The binding site treated here posed a problem of charge. It lies on helices and loops crowded with arginine and lysine, but glutamates are scattered among them, so a binder needs acidic groups for the basic side chains without setting them against the acidic ones. The long, flexible basic side chains also need surfaces to lie against. The target was a transcriptional regulator with an XRE-family helix-turn-helix domain, from Betaproteobacteria; such domains commonly bind DNA. The binder was an antibody Fv, with heavy chain HC and light chain LC. Every structure and binding effect described here was computed; none was measured.

Target sequence: MPKLRSFEISPLPFEVQASLVALGQRIAAARKERRLSQREFADMMGVGPQTVLFVEQGRPTVQIGHYARAAWLLELRDVPLLKLLSPAYSD

Starting binder: VH: EVKLEESGGGLVQPGRSMKLSCVASGFKIEDYGMNWVRQSPEKGLEWIAQILLENGKIETYYSDSVKGRFTISRDDSKSSVYLQMKNLRSEDMGIYYCTWDRLFKTNWGQGTSVTVSS VL: DVVMTQTPLSLPVSLGDQASISCRSSQSYLGSDDRYFMHWYLQKPGQSPKLLIHRATNRASGVPDRFSGSGSGTDFTLKISRVEAEDLGVYFCSQYTSHTTTFGGGTKLELK

The predicted pose of the binder on its target:
């Protein structure tokens, strides 16, 4: 049986990668402004410290839910993802 | 019970060195940013230095008034934070507190007094 | 270097009075959550400072609603609507950045 070639996946567009890095940097800054360690913040998120590191690096392979929870916990109100998740319905 | 106990203060001549210690109990100091803050009648409260673990690496920060003369360090196995003070000046006189912050709240030790006098 | 200026240095009051304390910063700091990182603390005699207000306007848990904070940019105010005996002590403003902290000189709230 011949070995299957690994498939190369195109990298994300530069603008998308830059946006994730910027979000991660903003998350890291907001955490530091609250004097929270990465370990403490991981506990608050219900994840391991490595996941916090990856979120703060803006890694695209991190679940979107981790980014949303991080932004929510740090009260980052103007993050577009949280705006999409806001209850916008008037009843 | 969380407790911070400073020691190592006392009388010191200008230009000499002194090392302060802070022993923490009731928590692991590696999980927090630890600080030194001093209080004097002339300047009030003044943040001096911070040490924390960030991305697996120890990071330190200093106020401009002490940068190059003071060194913050820690020994996690002894639950201790240190402040090495070199080339002491009269403006360094005061009560030195070990502190840690979390979510805008500051926890303080009782302080250790540093007197700089000829 | 940030300089924090509090006024007045001493504020004599009677119980039940309204009190107002000002803090001005030489440089503003707008945090990553778009709030001003100006905090207020009360230090009672023989005690460590306790947080009252964080990010200019947010009361800390357990702080009575007679305390309120306001302001923006470089000019901030702490108000006490009716002073109680437990409110006496020294009030400090403080500005946080990611790595540094600066304190105001303090305002002593004391009985006339």
């Amino acid at each position: 049986m011949p070995k299957l070639r690994s498939f190369e996946i195109s990298p994300l567009p530069f603008e998308v990668q830059a946006s994730l890095v910027a979000l991660g940097q903003r998350i890291a800054a907001a955490r530091k402004e609250r004097r929270l360690s990465q370990r403490e913040f991981a506990d608050m998120m219900g994840v391991g410290p490595q996941t916090v590191l990856f979120v703060e690096q803006g890694r695209p392979t991190v679940q979107i839910g981790h980014y949303a929870r991080a932004a929510w916990l740090l009260e980052l109100r103007d993050v577009p993802l949280l705006k999409l998740l806001s209850p916008a319905y008037s009843d | 019970e969380v407790k911070l106990e400073e020691s190592g203060g006392g009388l010191v001549q200008p230009g000499r060195s002194m090392k302060l210690s802070c022993v923490a109990s009731g928590f692991k100091i590696e999980d927090y940013g630890m600080n030194w803050v001093r209080q004097s009648p002339e300047k009030g409260l003044e943040w001096i230095a911070q040490i924390l673990l960030e991305n697996g690496k120890i990071e330190t920060y200093y106020s401009d008034s002490v940068k190059g003369r003071f060194t913050i360090s820690r020994d996690d196995s002894k639950s201790s934070v240190y402040l090495q003070m070199k080339n002491l000046r009269s403006e360094d006189m005061g009560i030195y507190y070990c502190t840690w912050d979390r979510l805008f709240k500051t926890n303080w030790g009782q302080g250790t007094s540093v007197t700089v006098s000829s | 270097d940030v300089v924090m200026t509090q006024t007045p240095l001493s504020l004599p009051v009677s119980l039940g009075d309204q009190a107002s304390i000002s803090c001005r910063s030489s440089q503003s700091y707008l945090g990553s959550d778009d709030r001003y990182f100006m905090h207020w603390y009360l230090q009672k005699p023989g005690q460590s400072p306790k947080l009252l207000i964080h990010r200019a306007t947010n009361r800390a848990s357990g702080v009575p609603d007679r305390f309120s904070g306001s302001g923006s940019g470089t000019d901030f105010t702490l108000k006490i609507s009716r002073v109680e005996a437990e409110d006496l002590g020294v009030y400090f403003c403080s500005q946080y950045t990611s790595h540094t902290t600066t304190f105001g000189g303090g305002t002593k709230l004391e009985l006339k």

Residues are numbered sequentially along each chain. In the starting model, HC E54 formed salt bridges with target R31 and K32, while LC D33 and D34 paired with target R34 and R26. LC R35 and R55 reached the acidic target E75. Each variant below was built on the incumbent, the best-predicted design up to that point.

## Variant 1: HC R102→P and LC S98→E

This variant changed one residue in CDR-H3 and one in CDR-L3. If HC R102→P and LC S98→E were engineered into this binder, the target was predicted to find it a tighter partner, and both edits were carried forward. HC R102 had packed on target E40 and formed a salt bridge with it; P102 kept only the packing. LC S98 had packed on target K32, and its backbone had hydrogen-bonded to R35. E98 kept both contacts and added a salt bridge with K32. That new charge pairing may have outweighed the one lost at E40, though the edits were not separated.

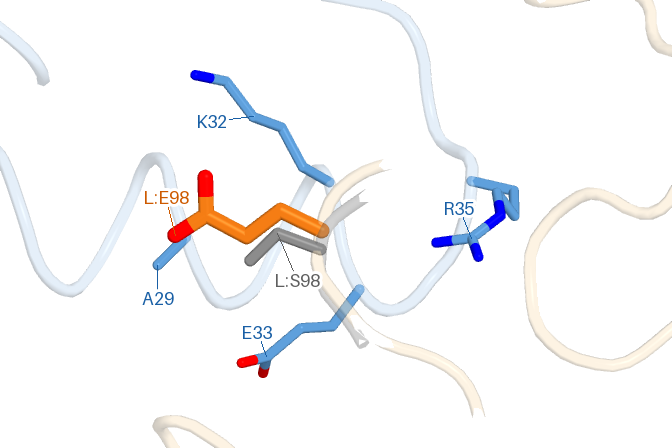
LC S98→E, with the old side chain in gray, the new one in orange and target residues A29, K32, E33 and R35 in blue. Dashes in these pictures mark polar contacts in a single prediction; the description keeps to bonds found in a majority of the models.

## Variant 2: LC S32→E and LC Y96→T

These edits fell in CDR-L1 and CDR-L3. Together, within the binding region, they were predicted to disfavor binding to the target strongly, and the incumbent stayed. LC S32 had hydrogen-bonded to target E33, with further backbone hydrogen bonds to R26 and E33, and LC Y96 had packed on R35. The model gave no dependable arrangement for the variant, so its new contacts could not be read. An acidic side chain beside E33 would plausibly be repelled, but the loss of the Y96 ring could also have contributed.

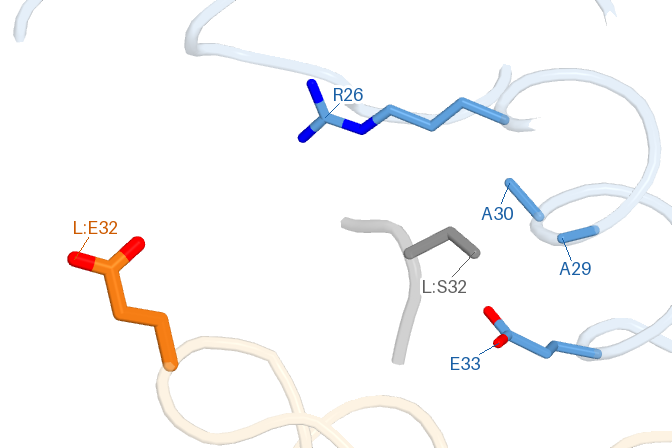
LC S32→E laid onto the earlier design's pose, with target residues R26, A29, A30 and E33.

## Variant 3: HC D101→A and LC T97→S

Here an acidic residue in CDR-H3 became alanine and a threonine in CDR-L3 became serine. Binding-wise, the variant was predicted to be severely impaired, and neither edit was kept. In the incumbent, HC D101 had only marginal contact with target R34 and R35, while the backbone of LC T97 had hydrogen-bonded to R35. No reliable pose emerged for the variant. Such modest earlier contacts did not explain so large a predicted loss.

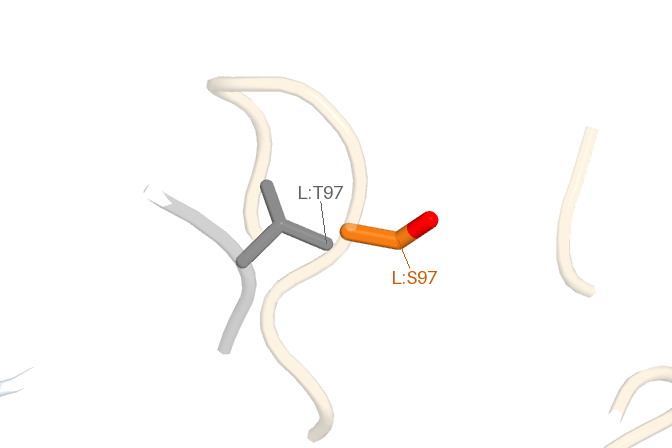
LC T97→S laid onto the earlier design's pose, where no target residue is close enough to be drawn.

## Variant 4: HC G33→Y and HC L103→Q

Both edits were in the heavy chain, in CDR-H1 and CDR-H3. Should they be adopted, the target was predicted to be held more tightly, and the pair entered the incumbent. G33 had made no steady contact with the target; Y33 packed on target R35, L36 and S37. L103 had packed on R34 and L36 and shared a backbone-to-backbone hydrogen bond with R34. Q103 kept that bond and the packing on L36, and hydrogen-bonded to R34 as well. The added aromatic surface and polar group plausibly suited this mixed patch, but their shares could not be divided.

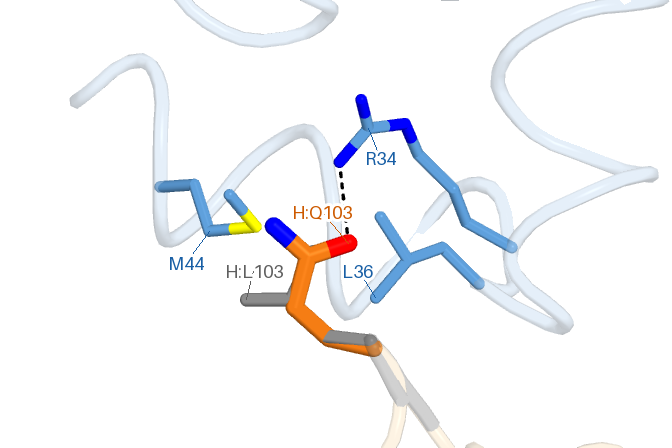
HC L103→Q, with target residues R34, L36 and M44.

## Variant 5: LC R55→Y and LC E98→R

This variant altered CDR-L2 and reversed a charge in CDR-L3. If both edits were engineered into this binder, the target was predicted to find it a looser partner; the incumbent was retained. R55 had formed a salt bridge with target E75, whereas Y55 only grazed R34. E98 had packed on A29 and K32; R98 still packed on K32 but set a like charge beside it. HC Q103 also lost its hydrogen bonds with R34. Poorer charge matching is a reasonable inference for the pair.

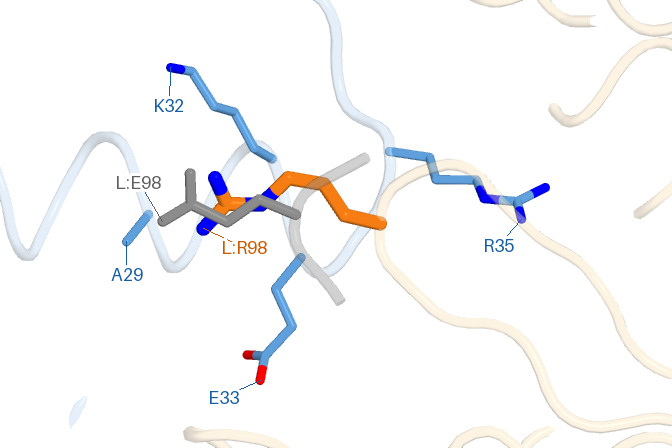
LC E98→R, with target residues A29, K32, E33 and R35.

## Variant 6: HC L53→E and LC T97→D

An acidic residue was introduced in CDR-H2 and another in CDR-L3. The two edits within the binding region were predicted to have a neutral influence on binding to the target, so they were not carried forward. L53 had scarcely touched target R39; E53 formed a salt bridge with it, while HC D31 lost its packing on the same residue. LC D97 preserved the backbone hydrogen bond to R35. The gain and loss at R39 may have offset one another.

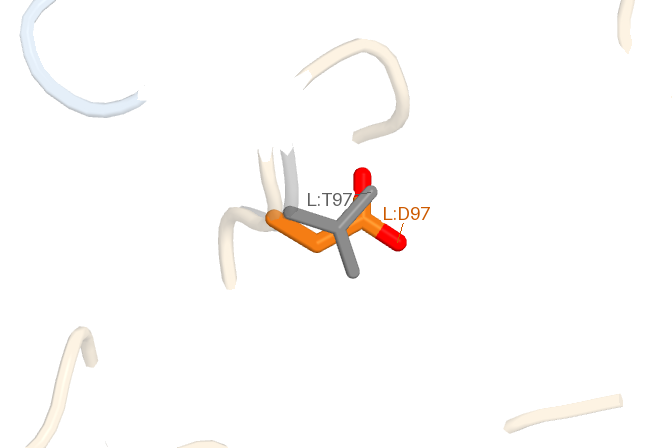
LC T97→D, where no target residue is close enough to be drawn.

## Variant 7: HC E30→Y and LC F37→L

One edit replaced an acid with an aromatic residue in CDR-H1; the other exchanged one hydrophobic residue for another in CDR-L1. Binding-wise, the variant was predicted to be unchanged, and the incumbent remained in place. E30 had formed a salt bridge with target R39, which Y30 barely reached. LC L37 still packed on E33, as F37 had, and HC W100 newly packed on E40. The retained and added packing may have compensated for the lost charge pair.

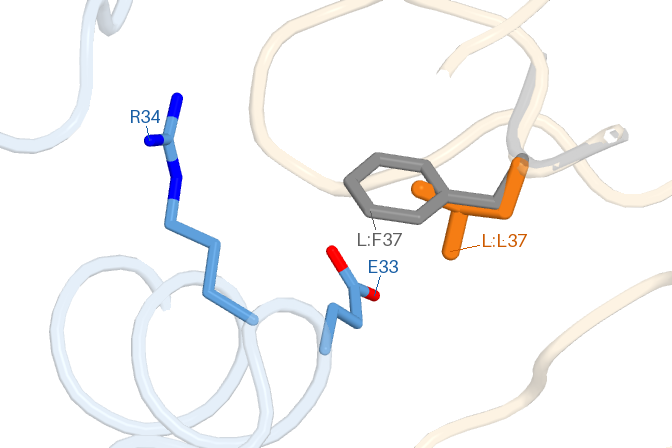
LC F37→L, with target residues E33 and R34.

## Variant 8: HC P102→A and LC D33→F

This variant trimmed a CDR-H3 proline and replaced an acid in CDR-L1 with a bulky aromatic residue. Should both be adopted, the target was predicted to be held far more weakly, and both were dropped. P102 had packed on target E40; A102 made only slight contact there. D33 had formed a salt bridge with R34, while F33 packed on R26, L76 and V79. The neighboring LC D34 also lost its salt bridge with R26. Losing acidic pairing on a basic surface probably cost more than the new packing returned.

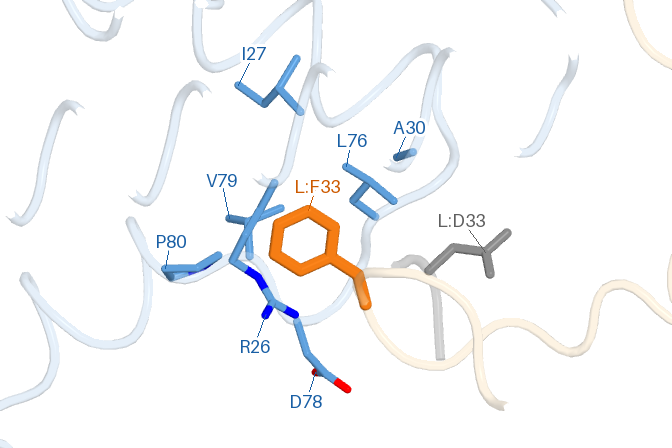
LC D33→F, with target residues R26, I27, A30, L76, D78, V79 and P80.

## Variant 9: HC D31→F and LC S32→K

The edits placed an aromatic residue in CDR-H1 and a basic one in CDR-L1. If they were engineered into this binder, the target was predicted to find it a much looser partner, so the incumbent stood. F31 kept the backbone hydrogen bond to target S37 and the packing on R39, but not D31's salt bridge with R39. LC K32 lost S32's contacts with R26, A30 and E33, and only skimmed D78. A long basic side chain plausibly fitted poorly near R26, although the pairing left the cause unproven.

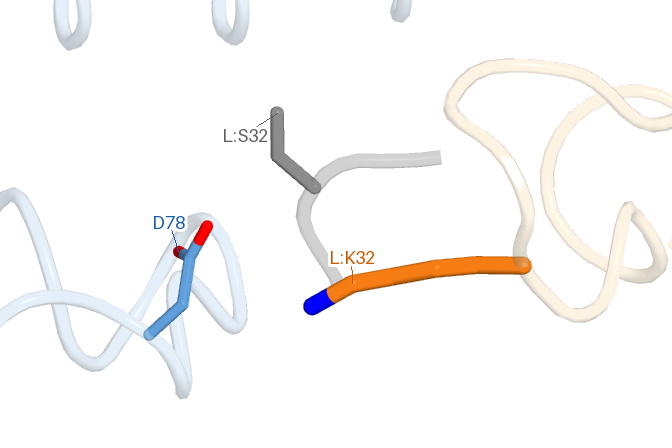
LC S32→K, with the old binder laid onto the new pose and target residue D78.

## Variant 10: LC D33→E and LC R55→S

CDR-L1 received a longer acid, and CDR-L2 a small polar residue in place of arginine. Together, within the binding region, these edits were predicted to disfavor binding to the target, and neither was kept. D33 had paired with target R34; E33 paired with R26 instead, packed on L76 and hydrogen-bonded to the backbone of R77. S55 made no steady contact, losing R55's salt bridge with E75. Keeping an acid did not preserve the original pairing, perhaps because its length had changed.

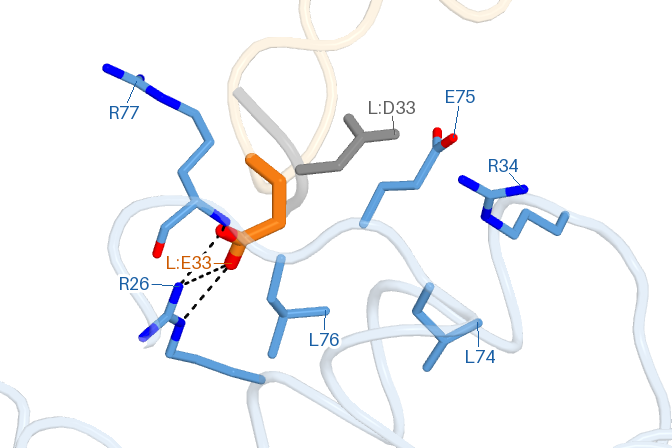
LC D33→E, with target residues R26, R34, L74, E75, L76 and R77.

## Variant 11: HC D31→Q and LC S32→N

Both edits introduced neutral amides, one in CDR-H1 and one in CDR-L1. Binding-wise, the variant was predicted to be unchanged, and the incumbent was not replaced. Q31 retained the backbone hydrogen bond to target S37 and the packing on R39, but lost the salt bridge there. LC N32 preserved S32's hydrogen bonds to R26 and E33 and packed on both residues and on A30. Its similar polarity and modest size may explain why this position tolerated the edit.

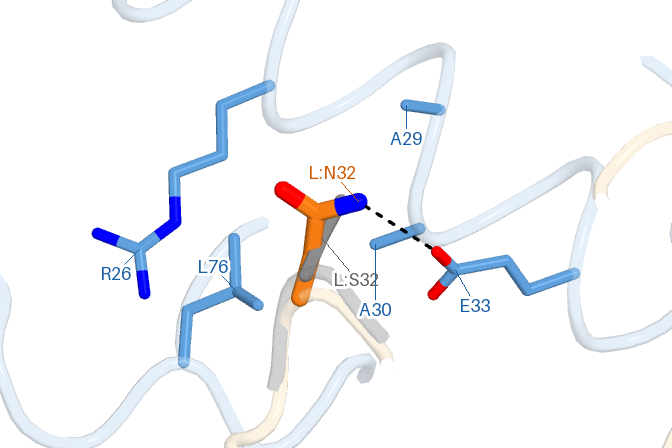
LC S32→N, with target residues R26, A29, A30, E33 and L76.

## Variant 12: HC L53→F and LC D34→N

A larger hydrophobic residue entered CDR-H2, and an acid in CDR-L1 became its neutral amide. Should these edits be adopted, the target was predicted to be held equally tightly; they were left out of the incumbent. F53 packed on target R39, which L53 had barely touched. LC D34 had paired with R26 while lying near the like-charged D78; N34 lost the salt bridge but hydrogen-bonded to D78. Relief of that repulsion may have helped balance the lost pairing.

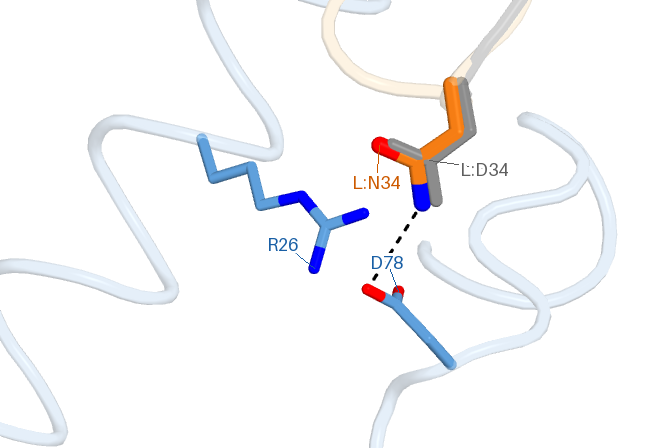
LC D34→N, with target residues R26 and D78.

## Variant 13: LC Y29→F and LC G31→N

Both edits lay in CDR-L1: one removed a hydroxyl group, and the other added a side chain. If they were engineered into this binder, the target was predicted to find it a far looser partner, and the incumbent was unchanged. Y29 had packed on target E33 and hydrogen-bonded to it; F29 made no steady contact. G31 had brushed E33, whereas N31 brushed R26. HC Q103 also lost its hydrogen bonds with R34. The missing hydroxyl is a plausible contributor, but the effect of N31 was not isolated.

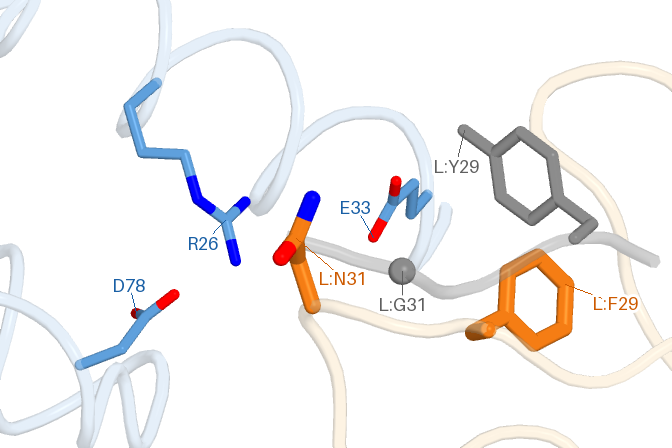
LC Y29→F and G31→N, with target residues R26, E33 and D78.

## Variant 14: HC E54→M and LC T97→I

This variant replaced an acid in CDR-H2 and a polar residue in CDR-L3 with hydrophobic ones. Together, within the binding region, the edits were predicted to disfavor binding to the target strongly, and both were set aside. HC E54 had formed salt bridges with target R31 and K32 and packed on Q38; the backbone of LC T97 had hydrogen-bonded to R35. The variant had no trustworthy modelled pose. Methionine could not replace E54's charge, a likely but unisolated source of the loss.

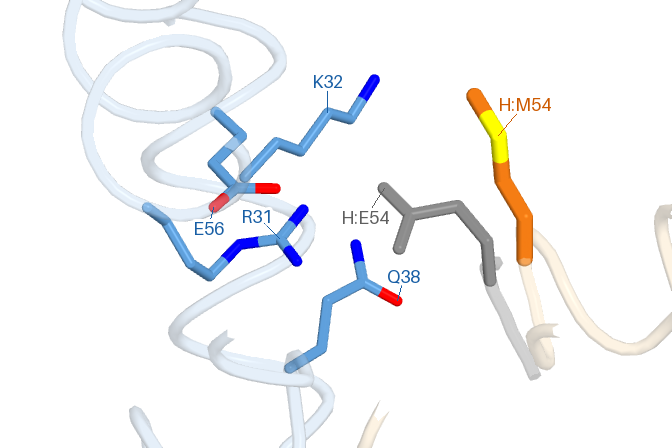
HC E54→M laid onto the earlier design's pose, with target residues R31, K32, Q38 and E56.

## Variant 15: HC Y32→K and LC T100→S

CDR-H1 exchanged an aromatic residue for a basic one, and CDR-L3 threonine became serine. Binding-wise, the variant was predicted to be improved, and it became the incumbent. K32 still packed on target E40, as Y32 had, and S100 kept the backbone hydrogen bond to R35. HC D31 lost its salt bridge with R39 but packed on S37 and formed a new hydrogen bond with it. Lysine's positive charge plausibly suited acidic E40, although no salt bridge was modelled there.

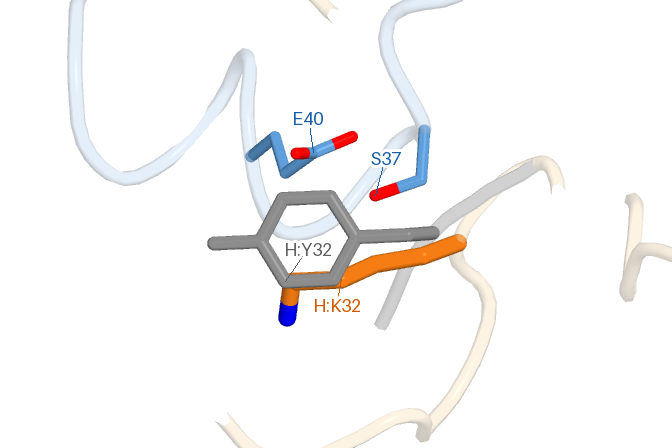
HC Y32→K, with target residues S37 and E40.

## The best design and what this target favored

The last variant described was the best overall, and its binding was predicted to be far better than that of the starting binder.

Best binder: VH: EVKLEESGGGLVQPGRSMKLSCVASGFKIEDKYMNWVRQSPEKGLEWIAQILLENGKIETYYSDSVKGRFTISRDDSKSSVYLQMKNLRSEDMGIYYCTWDPQFKTNWGQGTSVTVSS VL: DVVMTQTPLSLPVSLGDQASISCRSSQSYLGSDDRYFMHWYLQKPGQSPKLLIHRATNRASGVPDRFSGSGSGTDFTLKISRVEAEDLGVYFCSQYTEHSTTFGGGTKLELK

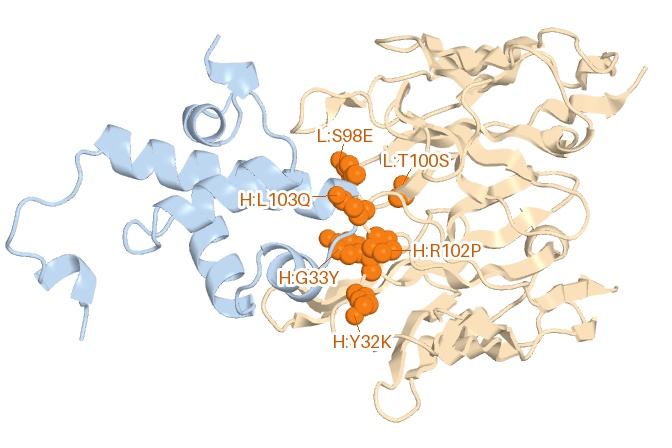
The whole final complex, with the target in pale blue, the binder in pale orange and the side chains that differ from the start as orange spheres.

The predictions favored acids placed where they meet the target's basic residues. HC E54, facing R31 and K32, and LC D33, facing R34, appeared most worth preserving: every variant that changed either was predicted to be worse, though always alongside another edit. LC R55 supplied the opposite charge for E75, and both replacements accompanied weaker predicted binding. At LC 98, glutamate was favored over arginine, but its salt bridge with K32 did not persist in later models.

Polar and aromatic groups completed the interface. The predictions favored tyrosine at HC 33 and glutamine at HC 103, introduced together, and lysine at HC 32 beside E40. LC Y29 was best left with its hydroxyl near E33. LC 32 favored a small, neutral polar residue: asparagine was tolerated, while variants with glutamate or lysine fared far worse.

Not every charge mattered equally. HC D31 and LC D34 tolerated neutral amides in the combinations tried, HC E30 tolerated tyrosine, and HC L53 accepted either glutamate or phenylalanine without predicted benefit. LC T97 remained unclear, because its outcomes varied with its partner edits and its recorded contact came from the backbone. The predictions advised against putting basic side chains near K32 or R26, removing the acids that face R31, K32 and R34, or assuming that added packing would repay a lost charge pair.